# Editing a minibinder against carbonic anhydrase

The target was a carbonic anhydrase from Acidimicrobiaceae.

Target sequence: MDPTEIIKIVTAAEKYTESQSVKPHVDVHPAMKLTIVSCMDSRLDLFGILGLDIGDAHIVRNAGGIVTDDVIRSLAVSQRSLGTNMIVLIHHTDCGLEKISDDDFKFQIEREIGIRPSWAVEAFRDPYDDVRQSIARLAASPFVTHKQNIFGFVYEVDKHQLVRVDPSQS

Starting binder: RKYTEAEKRMLRFLARIFEHYAEGDPELAALFDRFFGFEDDDEDDYLDRAEDGWREFQRYYQEQRRRGRRRRRRQ

All structures and outcomes came from predicting and comparing complexes, not from measurement.

## Arginine 9 to glutamine and phenylalanine 13 to serine

These edits in the binder's first helix ranked far worse than the start. Arg9 had formed salt bridges with target Asp53 and Asp56, while Phe13 lay against target Met32, Leu34, Leu50 and Val88. The variant could not be placed reliably, plausibly because it gave up both charge pairing and hydrophobic burial.

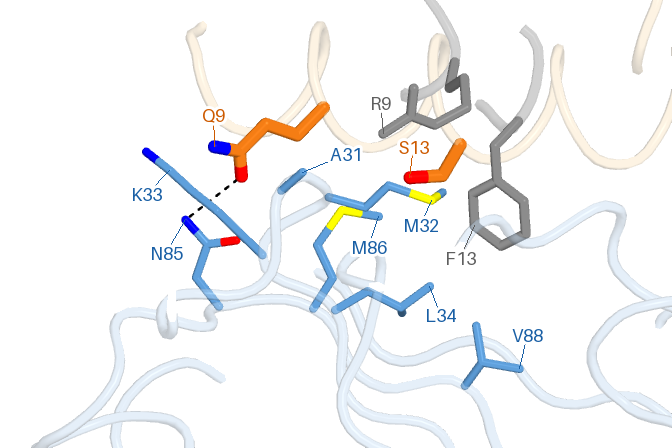
Arginine 9 to glutamine and phenylalanine 13 to serine (old gray, new orange), near target Met32, Leu34 and Val88 (blue). In every panel, a dashed line is a polar contact in that particular model; only those that persist from model to model count as bonds in the text.

## Isoleucine 17 to valine

Shortening this first-helix residue left predicted binding about the same. Valine still reached target Phe151 and Phe153, so isoleucine's extra carbon seemed dispensable. The starting design remained the parent.

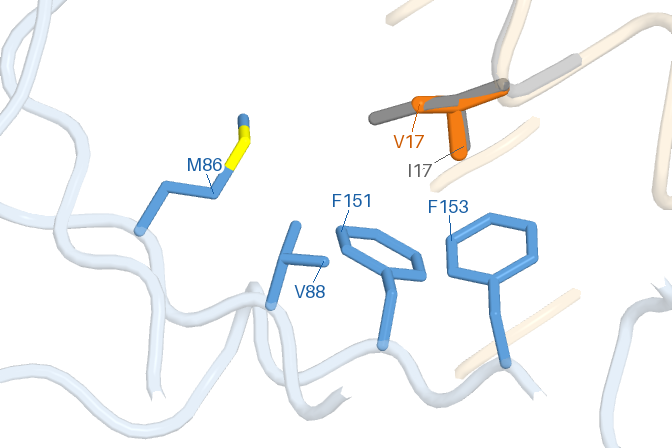
Isoleucine 17 to valine, beside target Phe151 and Phe153.

## Arginine 16 to methionine and glutamine 58 to arginine

The pair ranked level with the parent and was not kept. Position 16 traded a hydrogen bond to the target's Leu50 backbone for nonpolar contact with its Phe153. In the third helix, position 58 moved its hydrogen bond from target Asn149 to Gln148.

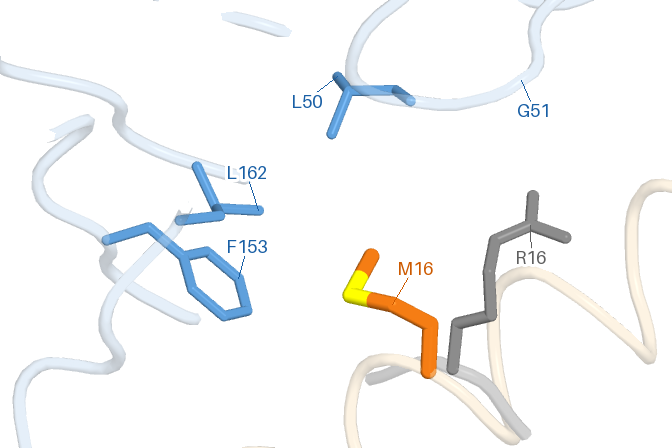
Arginine 16 to methionine, near target Leu50 and Phe153.

## Methionine 10 to glutamine and tyrosine 61 to phenylalanine

This step was computed to be neutral, and the parent stayed. Gln10 still touched target Met32 and added a hydrogen bond to its backbone. Lacking a hydroxyl, Phe61 lost the bond to the target's Ile150 backbone but stayed against its Phe151 and Pro167. Binder Arg9 and His20 also lost contacts, so gains and losses may have balanced.

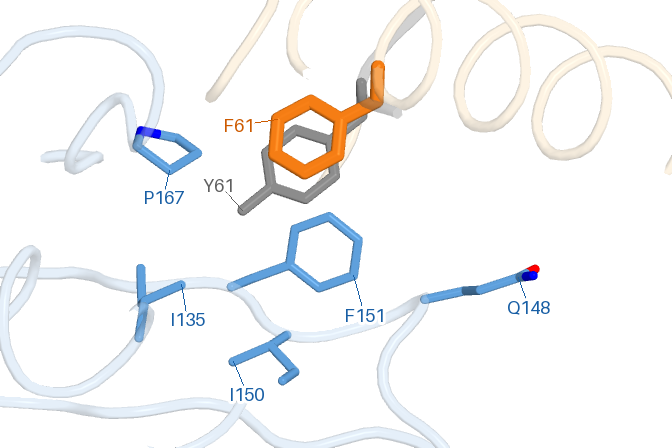
Tyrosine 61 to phenylalanine, with target Ile150, Phe151 and Pro167.

## Arginine 34 to glutamate

Reversing this charge made little difference to the ranking, and the edit was dropped. The position lay in the second helix, where neither side chain steadily touched the target.

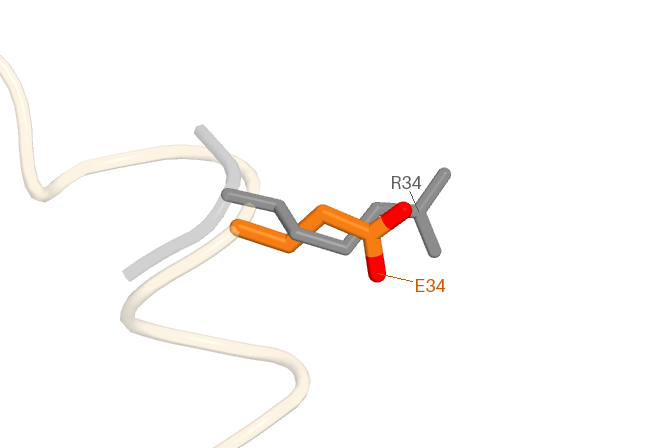
Arginine 34 to glutamate, with no target residue close enough to draw.

## Phenylalanine 57 to tyrosine and glutamine 58 to aspartate

The variant was expected to be a far weaker binder. In the parent, Phe57 rested on target Phe151 and Gln58 hydrogen-bonded to target Asn149. No dependable binding geometry emerged afterward. A hydroxyl or a negative charge may have been costly to bury, but the step did not separate them.

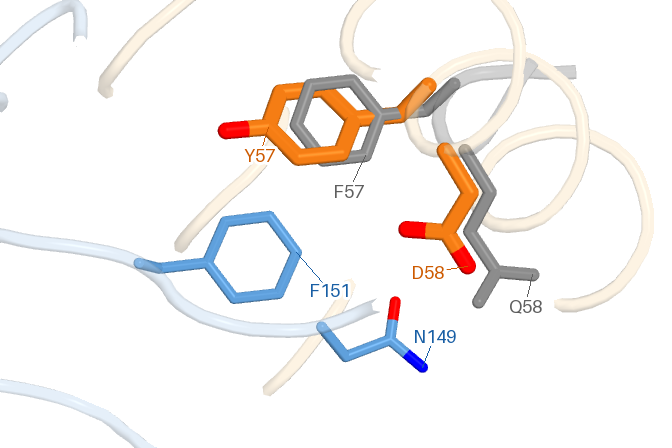
Phenylalanine 57 to tyrosine and glutamine 58 to aspartate, overlaid on the parent's pose near target Asn149 and Phe151.

## Phenylalanine 13 to leucine

Leucine ranked about the same and was not adopted. Of the ring's target partners it retained only Met32, giving up Leu34, Leu50 and Val88. A smaller hydrophobic side chain apparently sufficed.

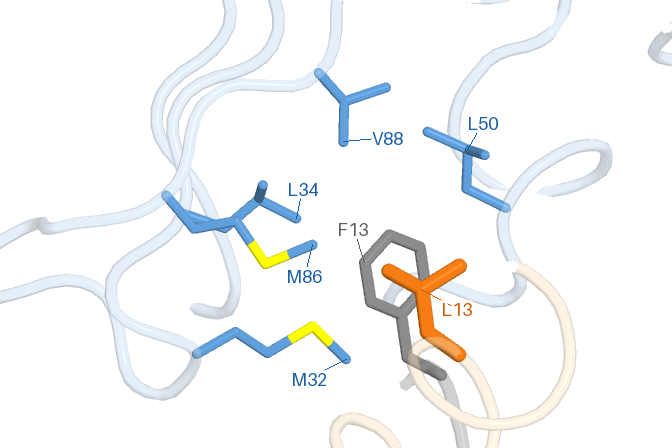
Phenylalanine 13 to leucine, among target Met32, Leu34, Leu50 and Val88.

## Arginine 9 to lysine and methionine 10 to arginine

This design was predicted to bind more tightly and became the parent. Lys9 preserved the salt bridges to target Asp53 and Asp56 and touched target Met32. Arg10 replaced methionine's packing with hydrogen bonds to the target's Asn85 and Met32 backbone. Elsewhere, binder Phe13 reached target Met86, and binder Gln64 engaged target Ser168. Neither edit could be credited alone.

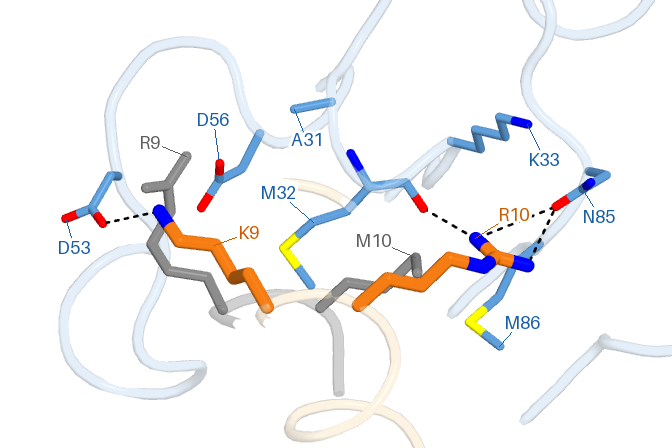
Arginine 9 to lysine and methionine 10 to arginine, with target Met32, Asp53, Asp56 and Asn85.

## Arginine 71 to alanine

Trimming this residue, late in the third helix, was computed to be neutral and was not carried forward. Its hydrogen bond to the target's Ser168 backbone disappeared, suggesting that this link between the chain ends contributed little.

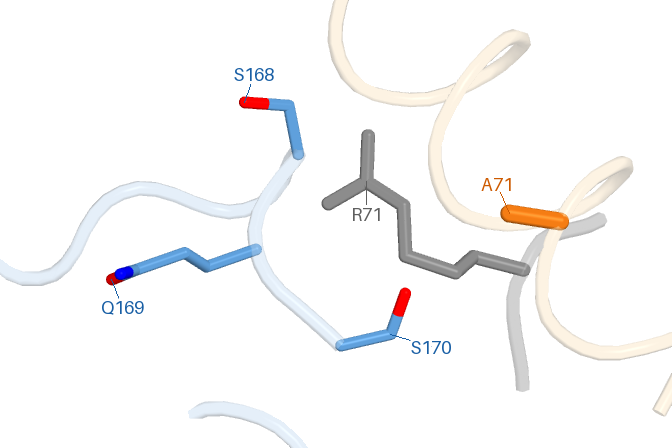
Arginine 71 to alanine, near target Ser168, Gln169 and Ser170.

## Leucine 14 to glutamine

This first-helix edit ranked better and was kept. Like leucine, glutamine lay against target Met86. Meanwhile, binder Arg10 lost its hydrogen bonds to target Met32 and Asn85 and approached the like-charged target Lys33. The contacts did not explain the gain.

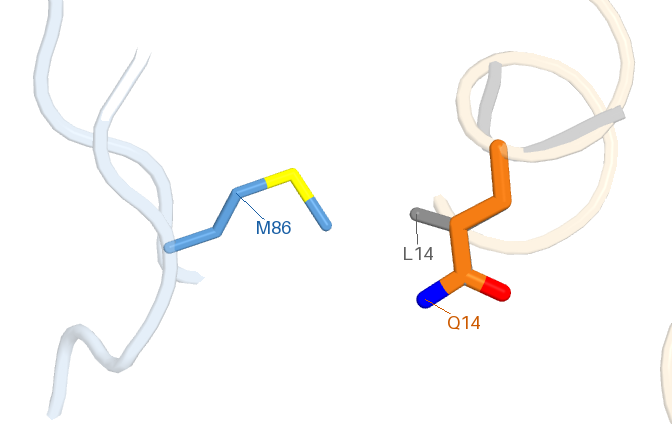
Leucine 14 to glutamine, beside target Met86.

## Arginine 10 to aspartate and glutamine 58 to serine

Predicted binding hardly changed, so the parent stood. Asp10 removed the like-charge pairing with target Lys33 but only grazed target Ala31 and Met32, where arginine had bonded and packed. The shorter Ser58 lost the hydrogen bond to target Asn149. Relief of repulsion may have offset these losses, or the contacts mattered little.

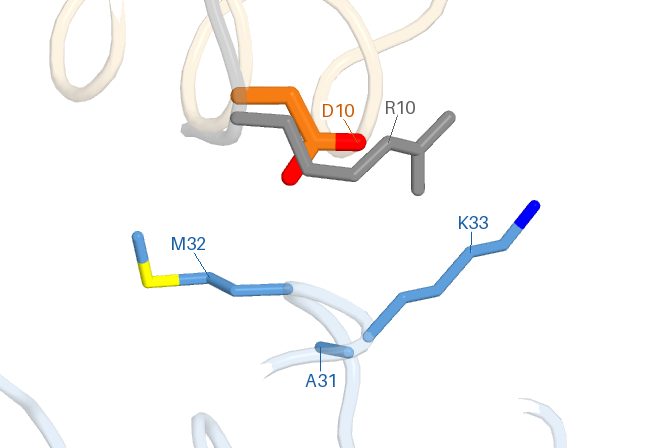
Arginine 10 to aspartate, near target Ala31, Met32 and Lys33.

## Phenylalanine 57 to isoleucine

With isoleucine, the design was predicted to bind far more weakly. Contact with target Phe151 vanished, and binder Gln64 let go of target Ser168. Hydrophobicity alone seemed insufficient, probably because the branched side chain lacked the ring's reach and flat face.

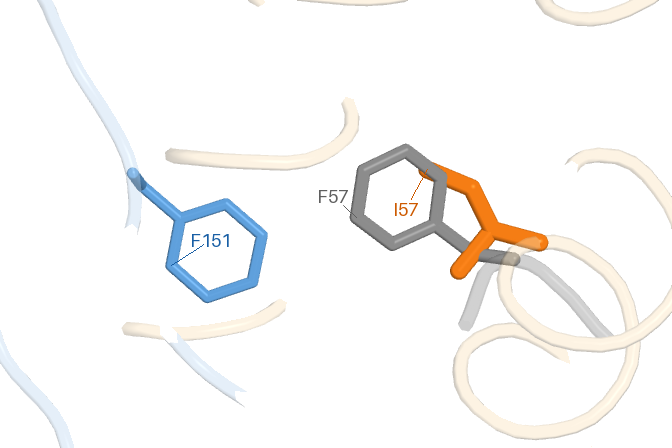
Phenylalanine 57 to isoleucine, beside target Phe151.

## Tyrosine 21 to leucine

This first-helix edit was computed to be strongly unfavorable. Tyrosine had nestled among target Phe151, Phe153, Arg164 and Val165, hydrogen-bonding to the target backbone at Gly152 and Val165. Leucine held only Phe151 and Arg164, and binder Gly24 lost its backbone bond to the latter. Ring and hydroxyl probably both contributed, though they were removed together.

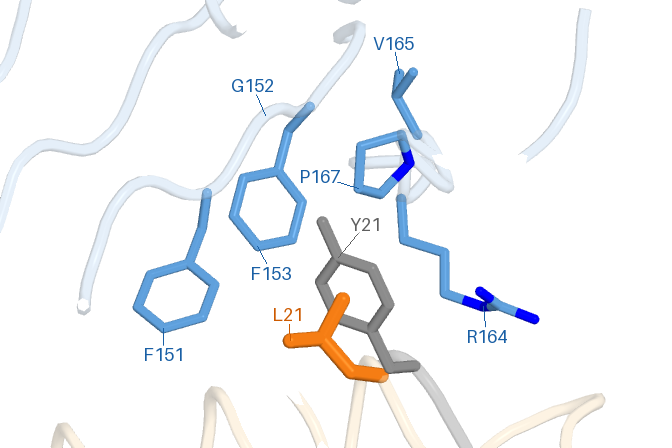
Tyrosine 21 to leucine, among target Phe151, Gly152, Phe153, Arg164 and Val165.

## Histidine 20 to leucine

The variant was expected to be a stronger binder and became the parent. Histidine had touched target Phe153 and Leu162, whereas leucine touched only Phe153. A nonpolar side chain, cheaper to withdraw from water, may have suited that aromatic surface better. Binder Lys9 also gained packing against target Asp56.

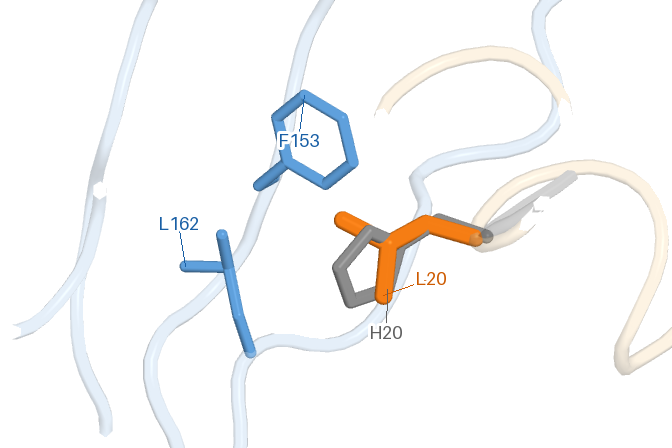
Histidine 20 to leucine, near target Phe153 and Leu162.

## Phenylalanine 13 to aspartate and leucine 20 to valine

Together these edits ranked far worse, and no convincing complex was predicted. Phe13 had covered target Met32, Leu34, Leu50, Met86 and Val88, a hydrophobic patch likely to disfavor a carboxylate. The shorter Val20 may also have compromised contact with target Phe153.

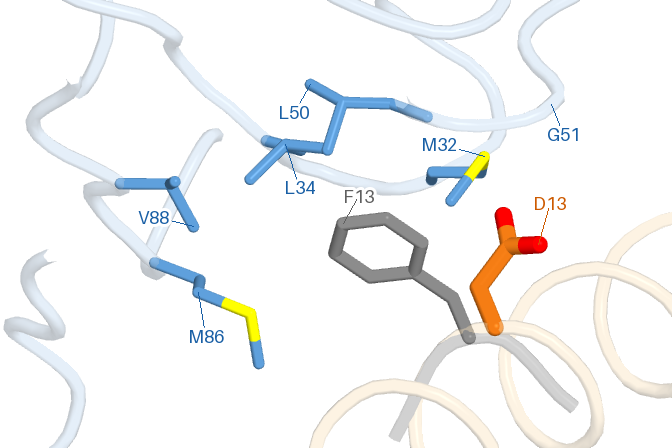
Phenylalanine 13 to aspartate, overlaid on the parent's pose among target Met32, Leu34, Leu50, Met86 and Val88.

## Glutamine 62 to threonine

This third-helix edit was computed to be unfavorable. Glutamine had leaned on target Gln148 and hydrogen-bonded to its backbone. Threonine made no lasting contact, presumably being too short to span the gap.

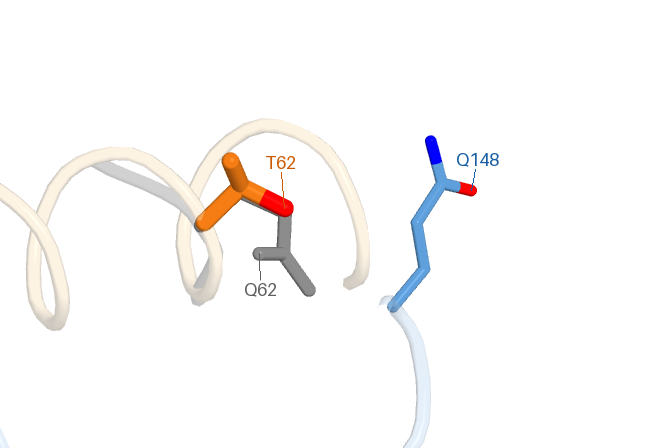
Glutamine 62 to threonine, beside target Gln148.

## Glutamine 64 to histidine

The histidine variant was predicted to bind more weakly. Both side chains touched and hydrogen-bonded to target Ser168, so the local contacts offered no explanation. Farther along, binder Gln75 lost a hydrogen bond to target Ser170.

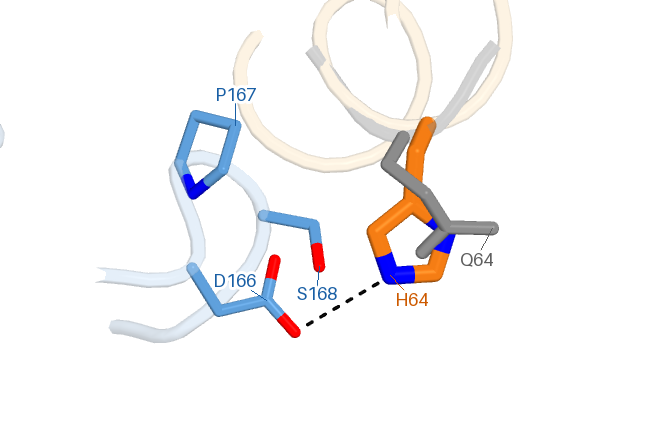
Glutamine 64 to histidine, near target Asp166, Pro167 and Ser168.

## The final design

The best design carried arginine 9 to lysine, methionine 10 to arginine, leucine 14 to glutamine and histidine 20 to leucine. It ranked far better than the start, and its interface was predicted with confidence.

Final binder: RKYTEAEKKRLRFQARIFELYAEGDPELAALFDRFFGFEDDDEDDYLDRAEDGWREFQRYYQEQRRRGRRRRRRQ

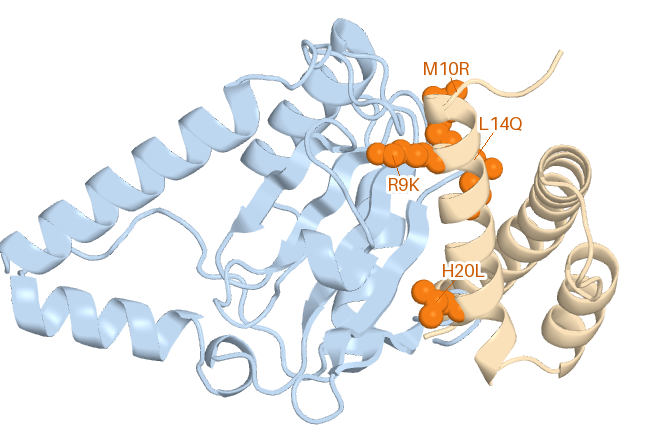
The final complex, with the target pale blue, the binder pale orange and the changed side chains as orange spheres.

## What the target asked of a binder

The predictions favored first and third helices that covered the target's hydrophobic strand residues, especially Phe151 and Phe153. Binder Tyr21 and Phe57 were the clearest anchors, since an aliphatic replacement at either cost heavily. Binder Trp54 also touched target Phe151 but was never varied. Other nonpolar binder positions allowed more freedom: phenylalanine or leucine served at 13, isoleucine or valine at 17, and leucine outranked histidine at 20.

Around this core, the favored binder kept a positive residue at 9 facing target Asp53 and Asp56, and glutamine at 14, 62 and 64. Positions 10, 16, 34 and 71 tolerated changes in chemistry.

The predictions argued against removing either anchor ring, shortening residue 62 or placing histidine at 64. Serine or aspartate at 13, and tyrosine at 57 with aspartate at 58, also looked best avoided, although that evidence came only from paired edits.